The target is TsaE, a tRNA threonylcarbamoyladenosine biosynthesis protein.

Target sequence: MLVKRFKTRSVEGTLALGPNMAEKLMPTPKLILLRGELGAGKTTLVKGIAQALTGVDPEEVTSPTFTLVHEYAGPKVHLYHLDLYRLEKEEELAALGIDEMASQPDALVLVEWGDKFQSVIQRASGQIMMRANELDEREIFLEIL

Starting binder: DEYENGPSGENYSLESSILFVRQFAEMMYVYLKYNGVSKEEIIDAARRMFGPNSAEFKLFLILFEELINQ

Co-folded model of the target and the binder:
Amino acid sequence: MLVKRFKTRSVEGTLALGPNMAEKLMPTPKLILLRGELGAGKTTLVKGIAQALTGVDPEEVTSPTFTLVHEYAGPKVHLYHLDLYRLEKEEELAALGIDEMASQPDALVLVEWGDKFQSVIQRASGQIMMRANELDEREIFLEIL
Amino acid sequence: DEYENGPSGENYSLESSILFVRQFAEMMYVYLKYNGVSKEEIIDAARRMFGPNSAEFKLFLILFEELINQ
């Protein structure tokens, strides 16, 4: 079991953590819970990870809160970024095709609000947990099975 | 390291810290129950994550034991 913790002091710092996080999230396939309060920096971290894995411009990486699924194809990794906040039922989750995504050999699946569903928790092989402190710093905790 | 001289005079929400440790403990319980991870390996991982003398590690031990005994 891998456990790591990081602290960043800016948006730029969180973005710059992306290559390190991307390396630690290998190999694929993997489904990882992405957890933290609103404003904890989850989308900023995904921008850094997506840029490192796929070369996408970070400005093209956006929150999937309303669209449910955003995906970014890289040379070795297909990154899926899911937000399940608006889902309430298992059949809605199944209709997204999360099992198909997570079964692809090159898939890295980052799931926000996945802890709403026991099926997602049991499929996850780790989590990223983010919080802000009183100094507006970000604490990032990583555990991987 | 960014952890040296942590927030001076920090007194932010204890409830936020409890939630964070609980989320970690719940995932460790899933690993224990469904993934064949030993209790000893989980406790060692928590010690490395939080530090052996931290309030968070002590809280983890309480919460994890509660989950095991459910």

Nothing here is measured at the bench: all structures and all changes in binding are computed predictions.

## Step 1: S17→R and Y31→F

In the binder's first helix, S17 grazes target R131, while Y31 rests against target M1, E143 and L145 and hydrogen-bonds to E143 and the G126 backbone. What do S17→R and Y31→F do?

Predicted binding is stronger, and this variant becomes the current lead. The binder shifts, and F31 trades the hydrogen bonds for wider packing that includes target S125, G126 and I144. R17 still only grazes R131. The ring's fit may explain the gain, but neither swap is tested alone.

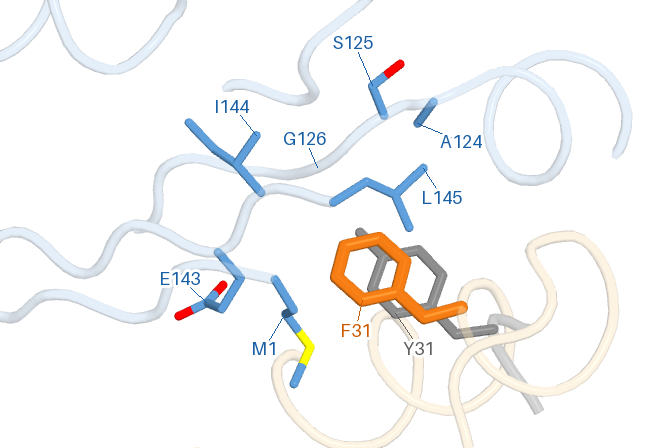
Y31→F, with the old side chain gray, the new one orange, and target residues including M1, G126, E143 and L145 blue. The close-ups each come from a single predicted structure, whose polar contacts are dashed; the text counts only contacts that most of the models share.

## Step 2: E2→Q and F31→D

E2, in the binder's N-terminal loop, brushes target R5 and F6, and F31 nestles among target M1, G126, E143 and L145. How do E2→Q and F31→D fare?

They make predicted binding far weaker and are dropped. Q2 reaches target A16 and L17, but D31 keeps only its L145 packing and sits near target E143. Losing the ring and bringing like charges together probably does the damage.

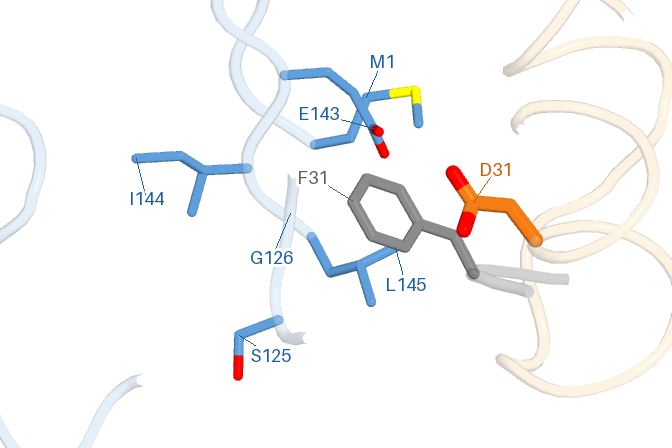
F31→D beside target M1, E143 and L145.

## Step 3: Y12→G and E41→Y

Binder Y12, early in the first helix, lies against target R131, A132, N133 and E139. E41, in the second helix, touches target M1. What follows from Y12→G and E41→Y?

Weaker predicted binding follows, so the current lead stays. In a shifted pose, Y41 still touches M1 and hydrogen-bonds to its backbone, but G12 hardly reaches the target. Glycine offers no side chain and tends to loosen helices, making it the likelier cause.

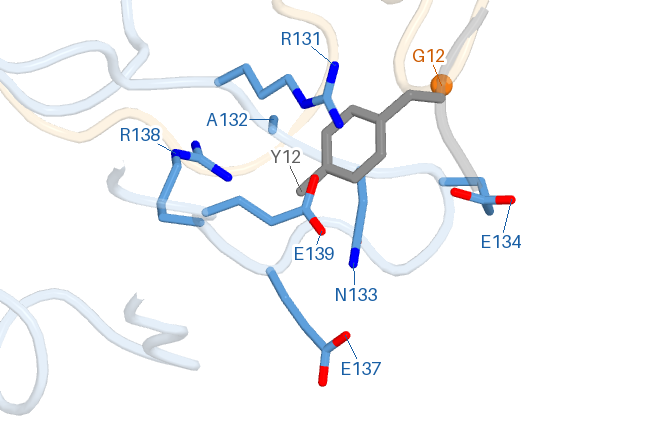
Y12→G near target R131, A132, N133 and E139.

## Step 4: Y12→Q and V37→M

Binder Y12 covers the target patch around R131 and N133, and V37, in the loop between the helices, meets target M1. Where do Y12→Q and V37→M leave the design?

Predicted binding is much weaker, and neither swap is kept. The binder moves, with Q12 touching only N133. M37 adds target L145, but binder E41 loses M1. Glutamine probably cannot replace the ring's broad face, though M37 may share the blame.

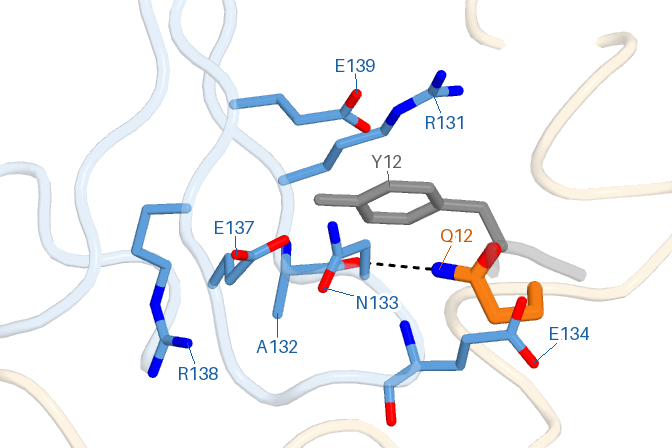
Y12→Q with target R131, N133 and E139.

## Step 5: Y3→E and R17→P

Y3 in the binder's N-terminal loop leans on target F6, and helical R17 skims target R131. What is the effect of Y3→E with R17→P?

The pair is set aside because predicted binding weakens. The pose changes, E3 lands on target L38, and binder Y12 exchanges target R131 for E134. P17 remains marginal to the interface, but proline lacks a backbone amide hydrogen and may distort the helix. Losing the Y3 ring could also matter.

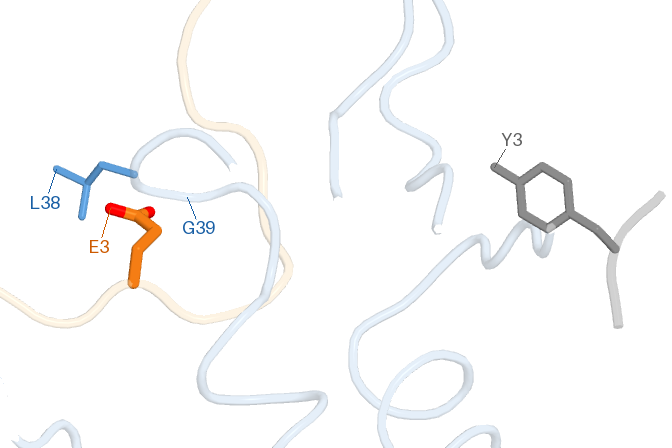
Y3→E near target L38 and G39, with the old binder overlaid on the new pose.

## Step 6: F20→N and V30→L

Along the binder's first helix, F20 presses against target M129, M130, R131 and F141, while V30 just reaches target I121 and Q122. Do F20→N and V30→L change predicted binding?

Yes, it comes out weaker, and the current lead stands. N20 hydrogen-bonds to target R131 and E139 and retains F141, but leaves both methionines. L30 settles on I121, and the shifted binder loses much of its Y12 packing. The new polar bonds apparently do not repay the lost nonpolar contact.

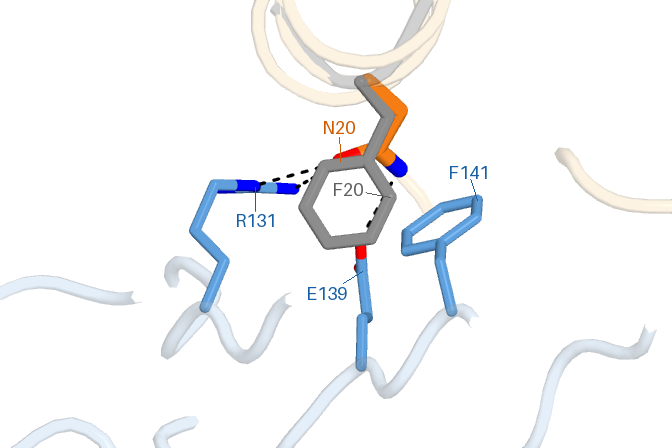
F20→N with target R131, E139 and F141, the old binder laid over the new pose.

## Step 7: Y12→Q and Y34→S

At opposite ends of the binder's first helix, Y12 lies over target R131 to N133, and Y34 touches and hydrogen-bonds to target Q122. What happens with Y12→Q and Y34→S?

Predicted binding is weaker, so both tyrosines stay. As the binder repositions, Q12 finds no lasting partner, and S34 leaves Q122 and merely brushes target L145. Both rings plausibly help seat the helix, although this step cannot separate their roles.

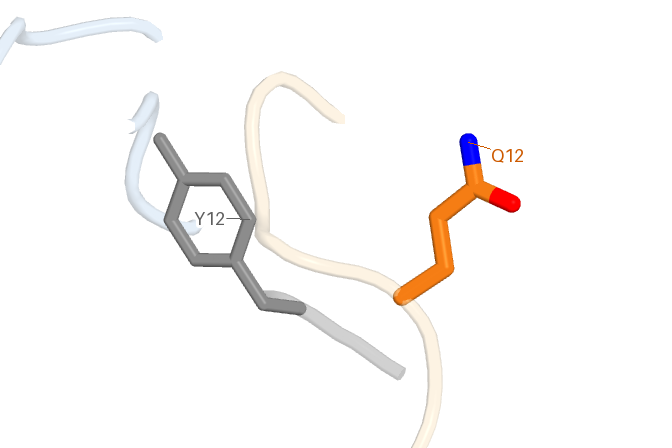
Y12→Q, with the old binder overlaid on the new pose and no target residue near enough to draw.

## Step 8: Q23→H and M27→E

Midway along the binder's first helix, Q23 contacts target R35 and M129, and its backbone hydrogen-bonds to target Q127. Binder M27 lies against target L33, G126, Q127 and E143. How does the design respond to Q23→H and M27→E?

Its predicted binding becomes far weaker, and the swaps are discarded. H23 keeps the packing without the hydrogen bond, while E27 retains only Q127. A carboxylate is probably costly at a site that held a nonpolar side chain next to acidic E143.

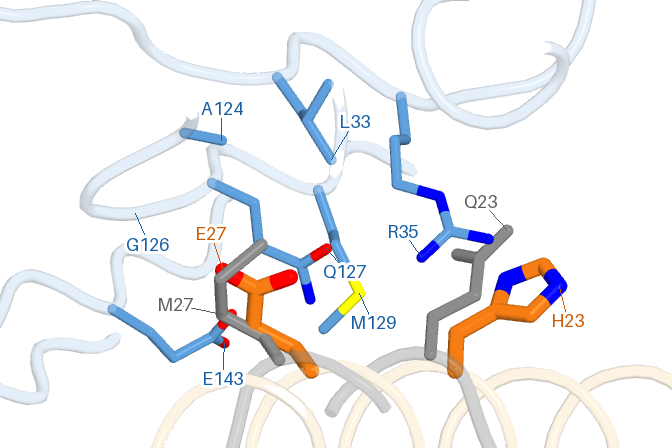
M27→E and Q23→H among target L33, R35, Q127, M129 and E143.

## Step 9: F20→V and M27→L

Binder F20 sits on target M129, M130, R131 and F141, and binder M27 spans target L33, G126, Q127 and E143. What comes of F20→V and M27→L?

Stronger predicted binding carries both into the current lead. V20 gives up only M130, and L27 keeps G126 and Q127. The pose shifts, bringing binder D1 to target L38, G39 and T43. The swapped residues touch less than before, so their contacts alone do not explain the gain. Compact nonpolar side chains may let the helix settle more comfortably.

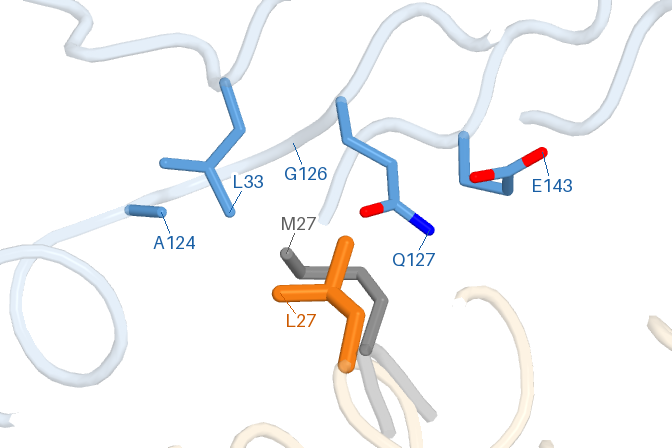
M27→L beside target L33, G126, Q127 and E143.

## Step 10: Q23→R and A45→G

Binder Q23 still meets target R35, M129 and Q127, while A45 in the second helix touches target V3. How do Q23→R and A45→G turn out?

Predicted binding is far weaker, and neither is retained. The binder cannot be placed reliably, so there are no new contacts to interpret. Arginine might be repelled by target R35, and glycine might destabilize the second helix, but both ideas are conjecture.

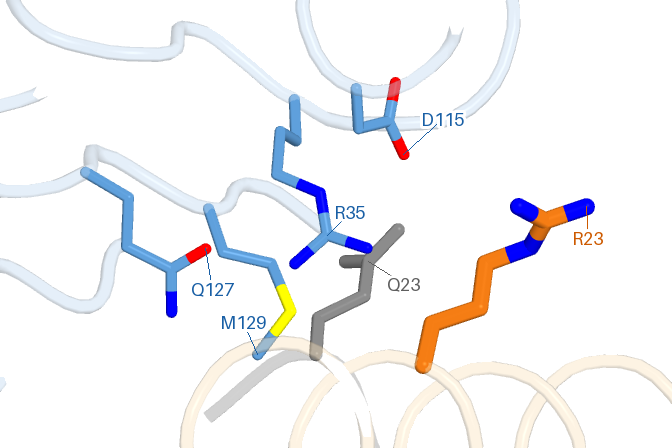
Q23→R with target R35, D115, Q127 and M129.

## Step 11: P7→R and R17→Y

P7 in the binder's N-terminal loop has no consistent partner, and helical R17 now rests on target R131. What do P7→R and R17→Y bring?

Predicted binding is about the same, and the current lead remains. R7 hydrogen-bonds to the backbone of target L38, whereas Y17 only skims R131 and binder S16 loses its packing there. Small gains and losses may cancel, or these positions may contribute little.

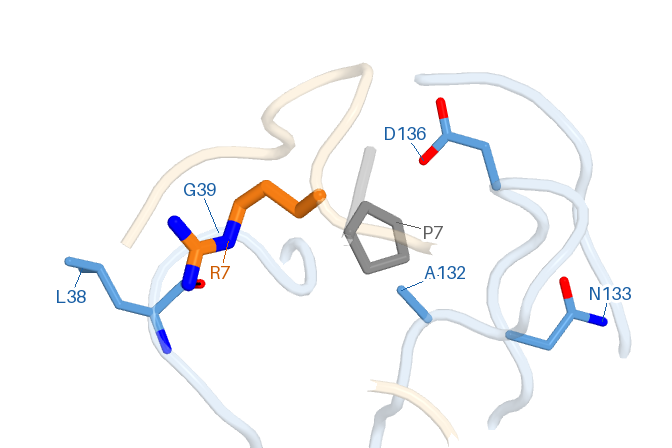
P7→R near target L38, G39 and D136.

## Step 12: D1→L and E2→A

At the binder's tip, D1 forms a salt bridge with target K42 and hydrogen bonds with target G39, A40 and T43. Binder E2 lightly brushes the same region. What is the result of D1→L and E2→A?

There is essentially no change in predicted binding, and the swaps are not adopted. Neither L1 nor A2 holds a steady contact. The tip's polar bonds therefore seem dispensable, perhaps because pinning down a flexible, water-exposed end costs about as much as it returns.

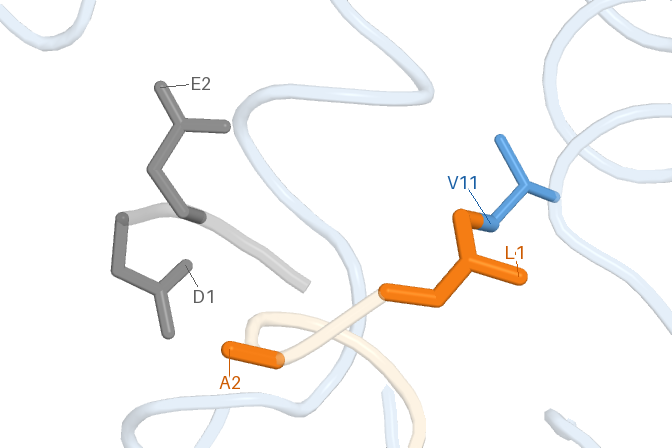
D1→L and E2→A with target V11, the old binder superimposed on the new pose.

## Step 13: S13→R and M49→W

S13 in the binder's first helix hydrogen-bonds to target R131 and touches target E134. M49 in the second fits against target V3, K4, F141 and E143. How do S13→R and M49→W compare?

They give much weaker predicted binding and are rejected. R13 loses the bonds to R131, and W49 lies along target V3, K4 and R5, away from F141 and E143. Binder F24 and M28 also lose packing, which suggests that the added bulk disturbs the central fit.

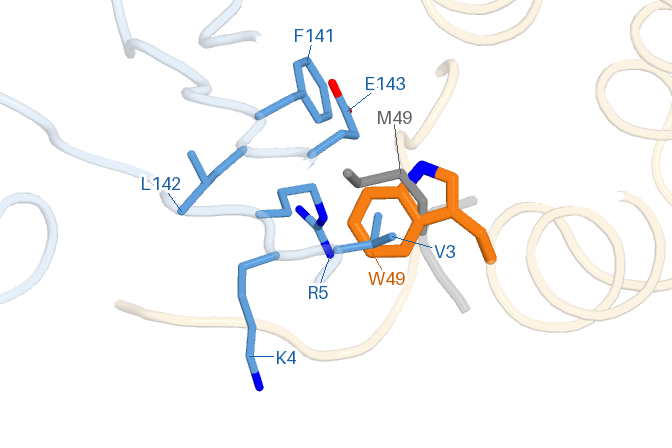
M49→W beside target V3, K4, R5 and F141.

## Step 14: E2→S and M49→R

Binder E2 makes only glancing contact around target G39 and T43, while binder M49 bridges the target strands carrying V3 and F141. Which way do E2→S and M49→R move predicted binding?

It gets weaker, leaving the current lead in place. R49 keeps V3 and F141 and forms a salt bridge with target E143, but the pose shifts and S2 has no stable partner. The bridge may not cover the cost of putting a charge against nonpolar side chains.

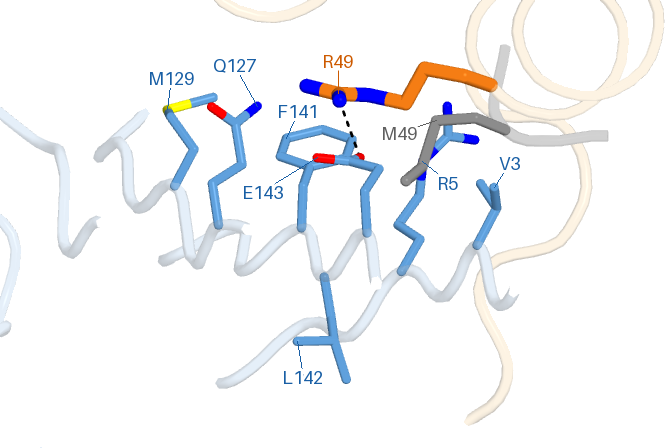
M49→R among target V3, F141 and E143.

## Step 15: F31→Y and N35→R

Binder F31 now touches target M1, S125 and L145, and N35, in the loop just beyond it, also meets L145. What happens after F31→Y and N35→R?

Predicted binding strengthens, and both swaps join the current lead. Y31 again hydrogen-bonds to target E143 and the G126 backbone. Binder R35 keeps L145 and adds hydrogen bonds to target S125 and the A124 backbone. This network plausibly secures the helix end. Since the reverse swap at 31 accompanies a gain in step 1, the hydroxyl's own value remains uncertain.

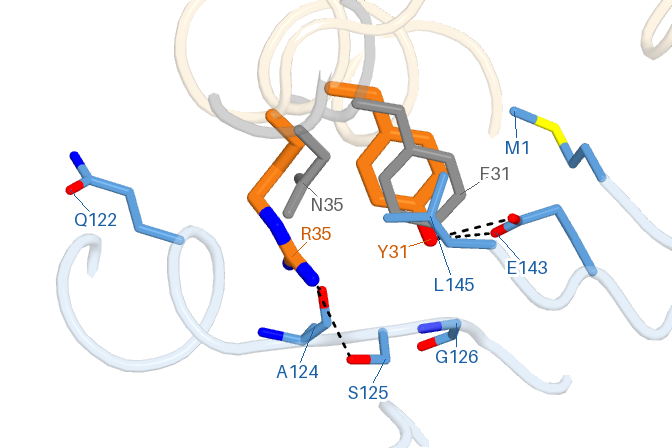
F31→Y and N35→R with target A124, S125, G126, E143 and L145.

## Step 16: D1→N and Y31→L

Binder D1 bonds with target G39, K42 and T43. Binder Y31 combines packing against target M1, E143 and L145 with its hydrogen bonds. How do D1→N and Y31→L perform?

The result is weaker predicted binding, so neither goes forward. N1 has no steady contact, and L31 touches only M1. Because replacing D1 is tolerated in step 12, the likelier cause is leucine, which lacks tyrosine's reach and flat ring.

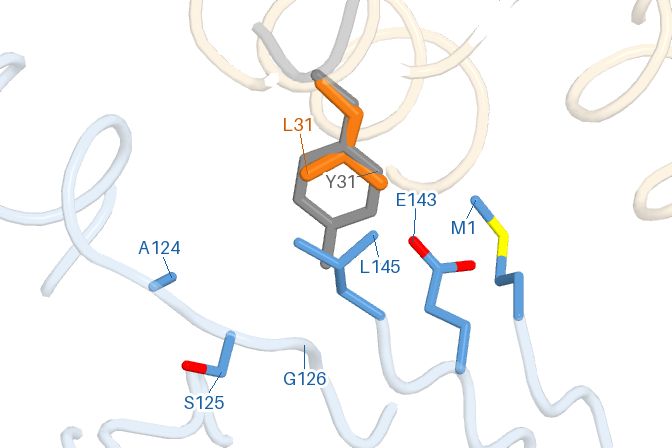
Y31→L near target M1, G126, E143 and L145.

## Step 17: Y12→F and S13→N

Binder Y12 now touches and hydrogen-bonds to target E37, and binder S13 bonds to target R131 and E134. What do Y12→F and S13→N do?

Predicted binding holds roughly level, and the current lead is unchanged. F12 still lies against E37, and N13 keeps the bonds to R131 while losing E134. The ring at 12 seems to matter more than its hydroxyl, and another small polar residue appears adequate at 13.

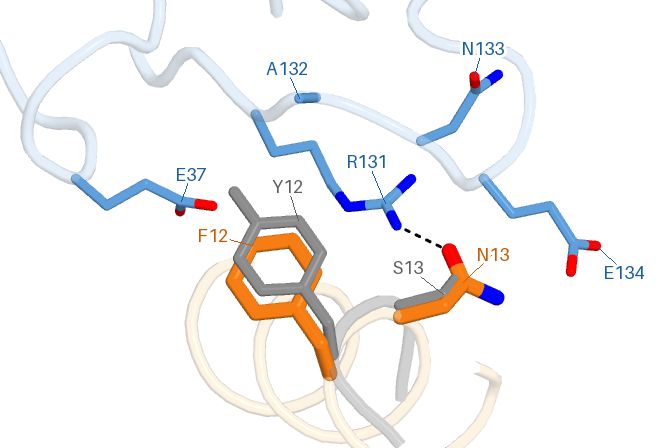
S13→N and Y12→F beside target E37, R131 and E134.

## Step 18: F24→Y and F50→Q

F24 in the binder's first helix sits against target V3, M129 and E143, and F50 in the second meets target F141. What follows from F24→Y and F50→Q?

Predicted binding turns far weaker, and both phenylalanines stay. Y24 hydrogen-bonds to E143 and touches target Q127 but leaves V3 and M129. Q50 loses F141 and scarcely reaches target R5. Added polarity probably spoils this nonpolar patch, though either swap could dominate.

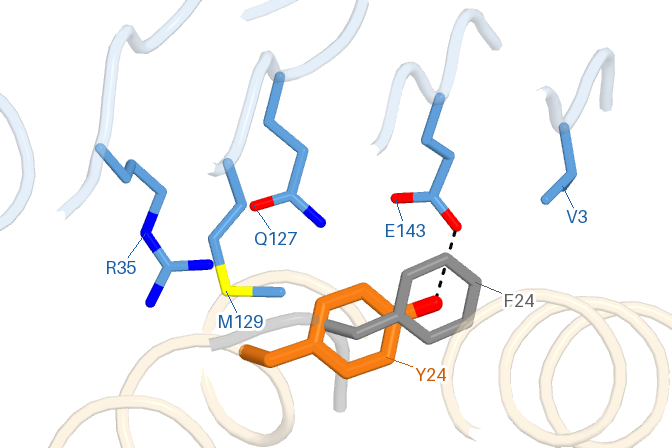
F24→Y among target V3, Q127, M129 and E143.

## What the predictions favor

The best design comes from step 15, with far stronger predicted binding than the start and a confidently modelled interface. It carries S17→R, F20→V, M27→L and N35→R, with tyrosine back at 31.

Final binder: DEYENGPSGENYSLESRILVVRQFAELMYVYLKYRGVSKEEIIDAARRMFGPNSAEFKLFLILFEELINQ

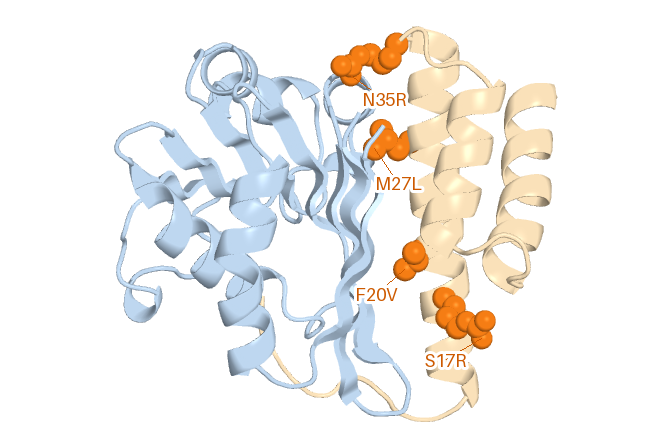
The whole final complex, with the target pale blue, the binder pale orange, and side chains that differ from the start as orange spheres.

The predictions favor a nonpolar binder face across the target strands bearing V3, Q127, M129 and F141. That means compact hydrophobic residues at binder positions 20 and 27, phenylalanine at 24 and 50, and methionine at 49. Because the swaps come in pairs, these individual preferences are inferences.

Around that core, the favored binder has aromatic rings at 12 and 31, tyrosine at 34, glutamine at 23, and a small polar residue at 13 to engage target R131. Binder Y31 and R35 work well together, hydrogen-bonding to target A124 through G126. The N-terminal tip and position 17 appear more forgiving.

The predictions argue against acids at binder positions 27 and 31, polar replacements in the core, tryptophan or arginine at 49, and glycine or proline within the helices. A new hydrogen bond or salt bridge does not appear to make up for lost nonpolar packing at the center of this interface.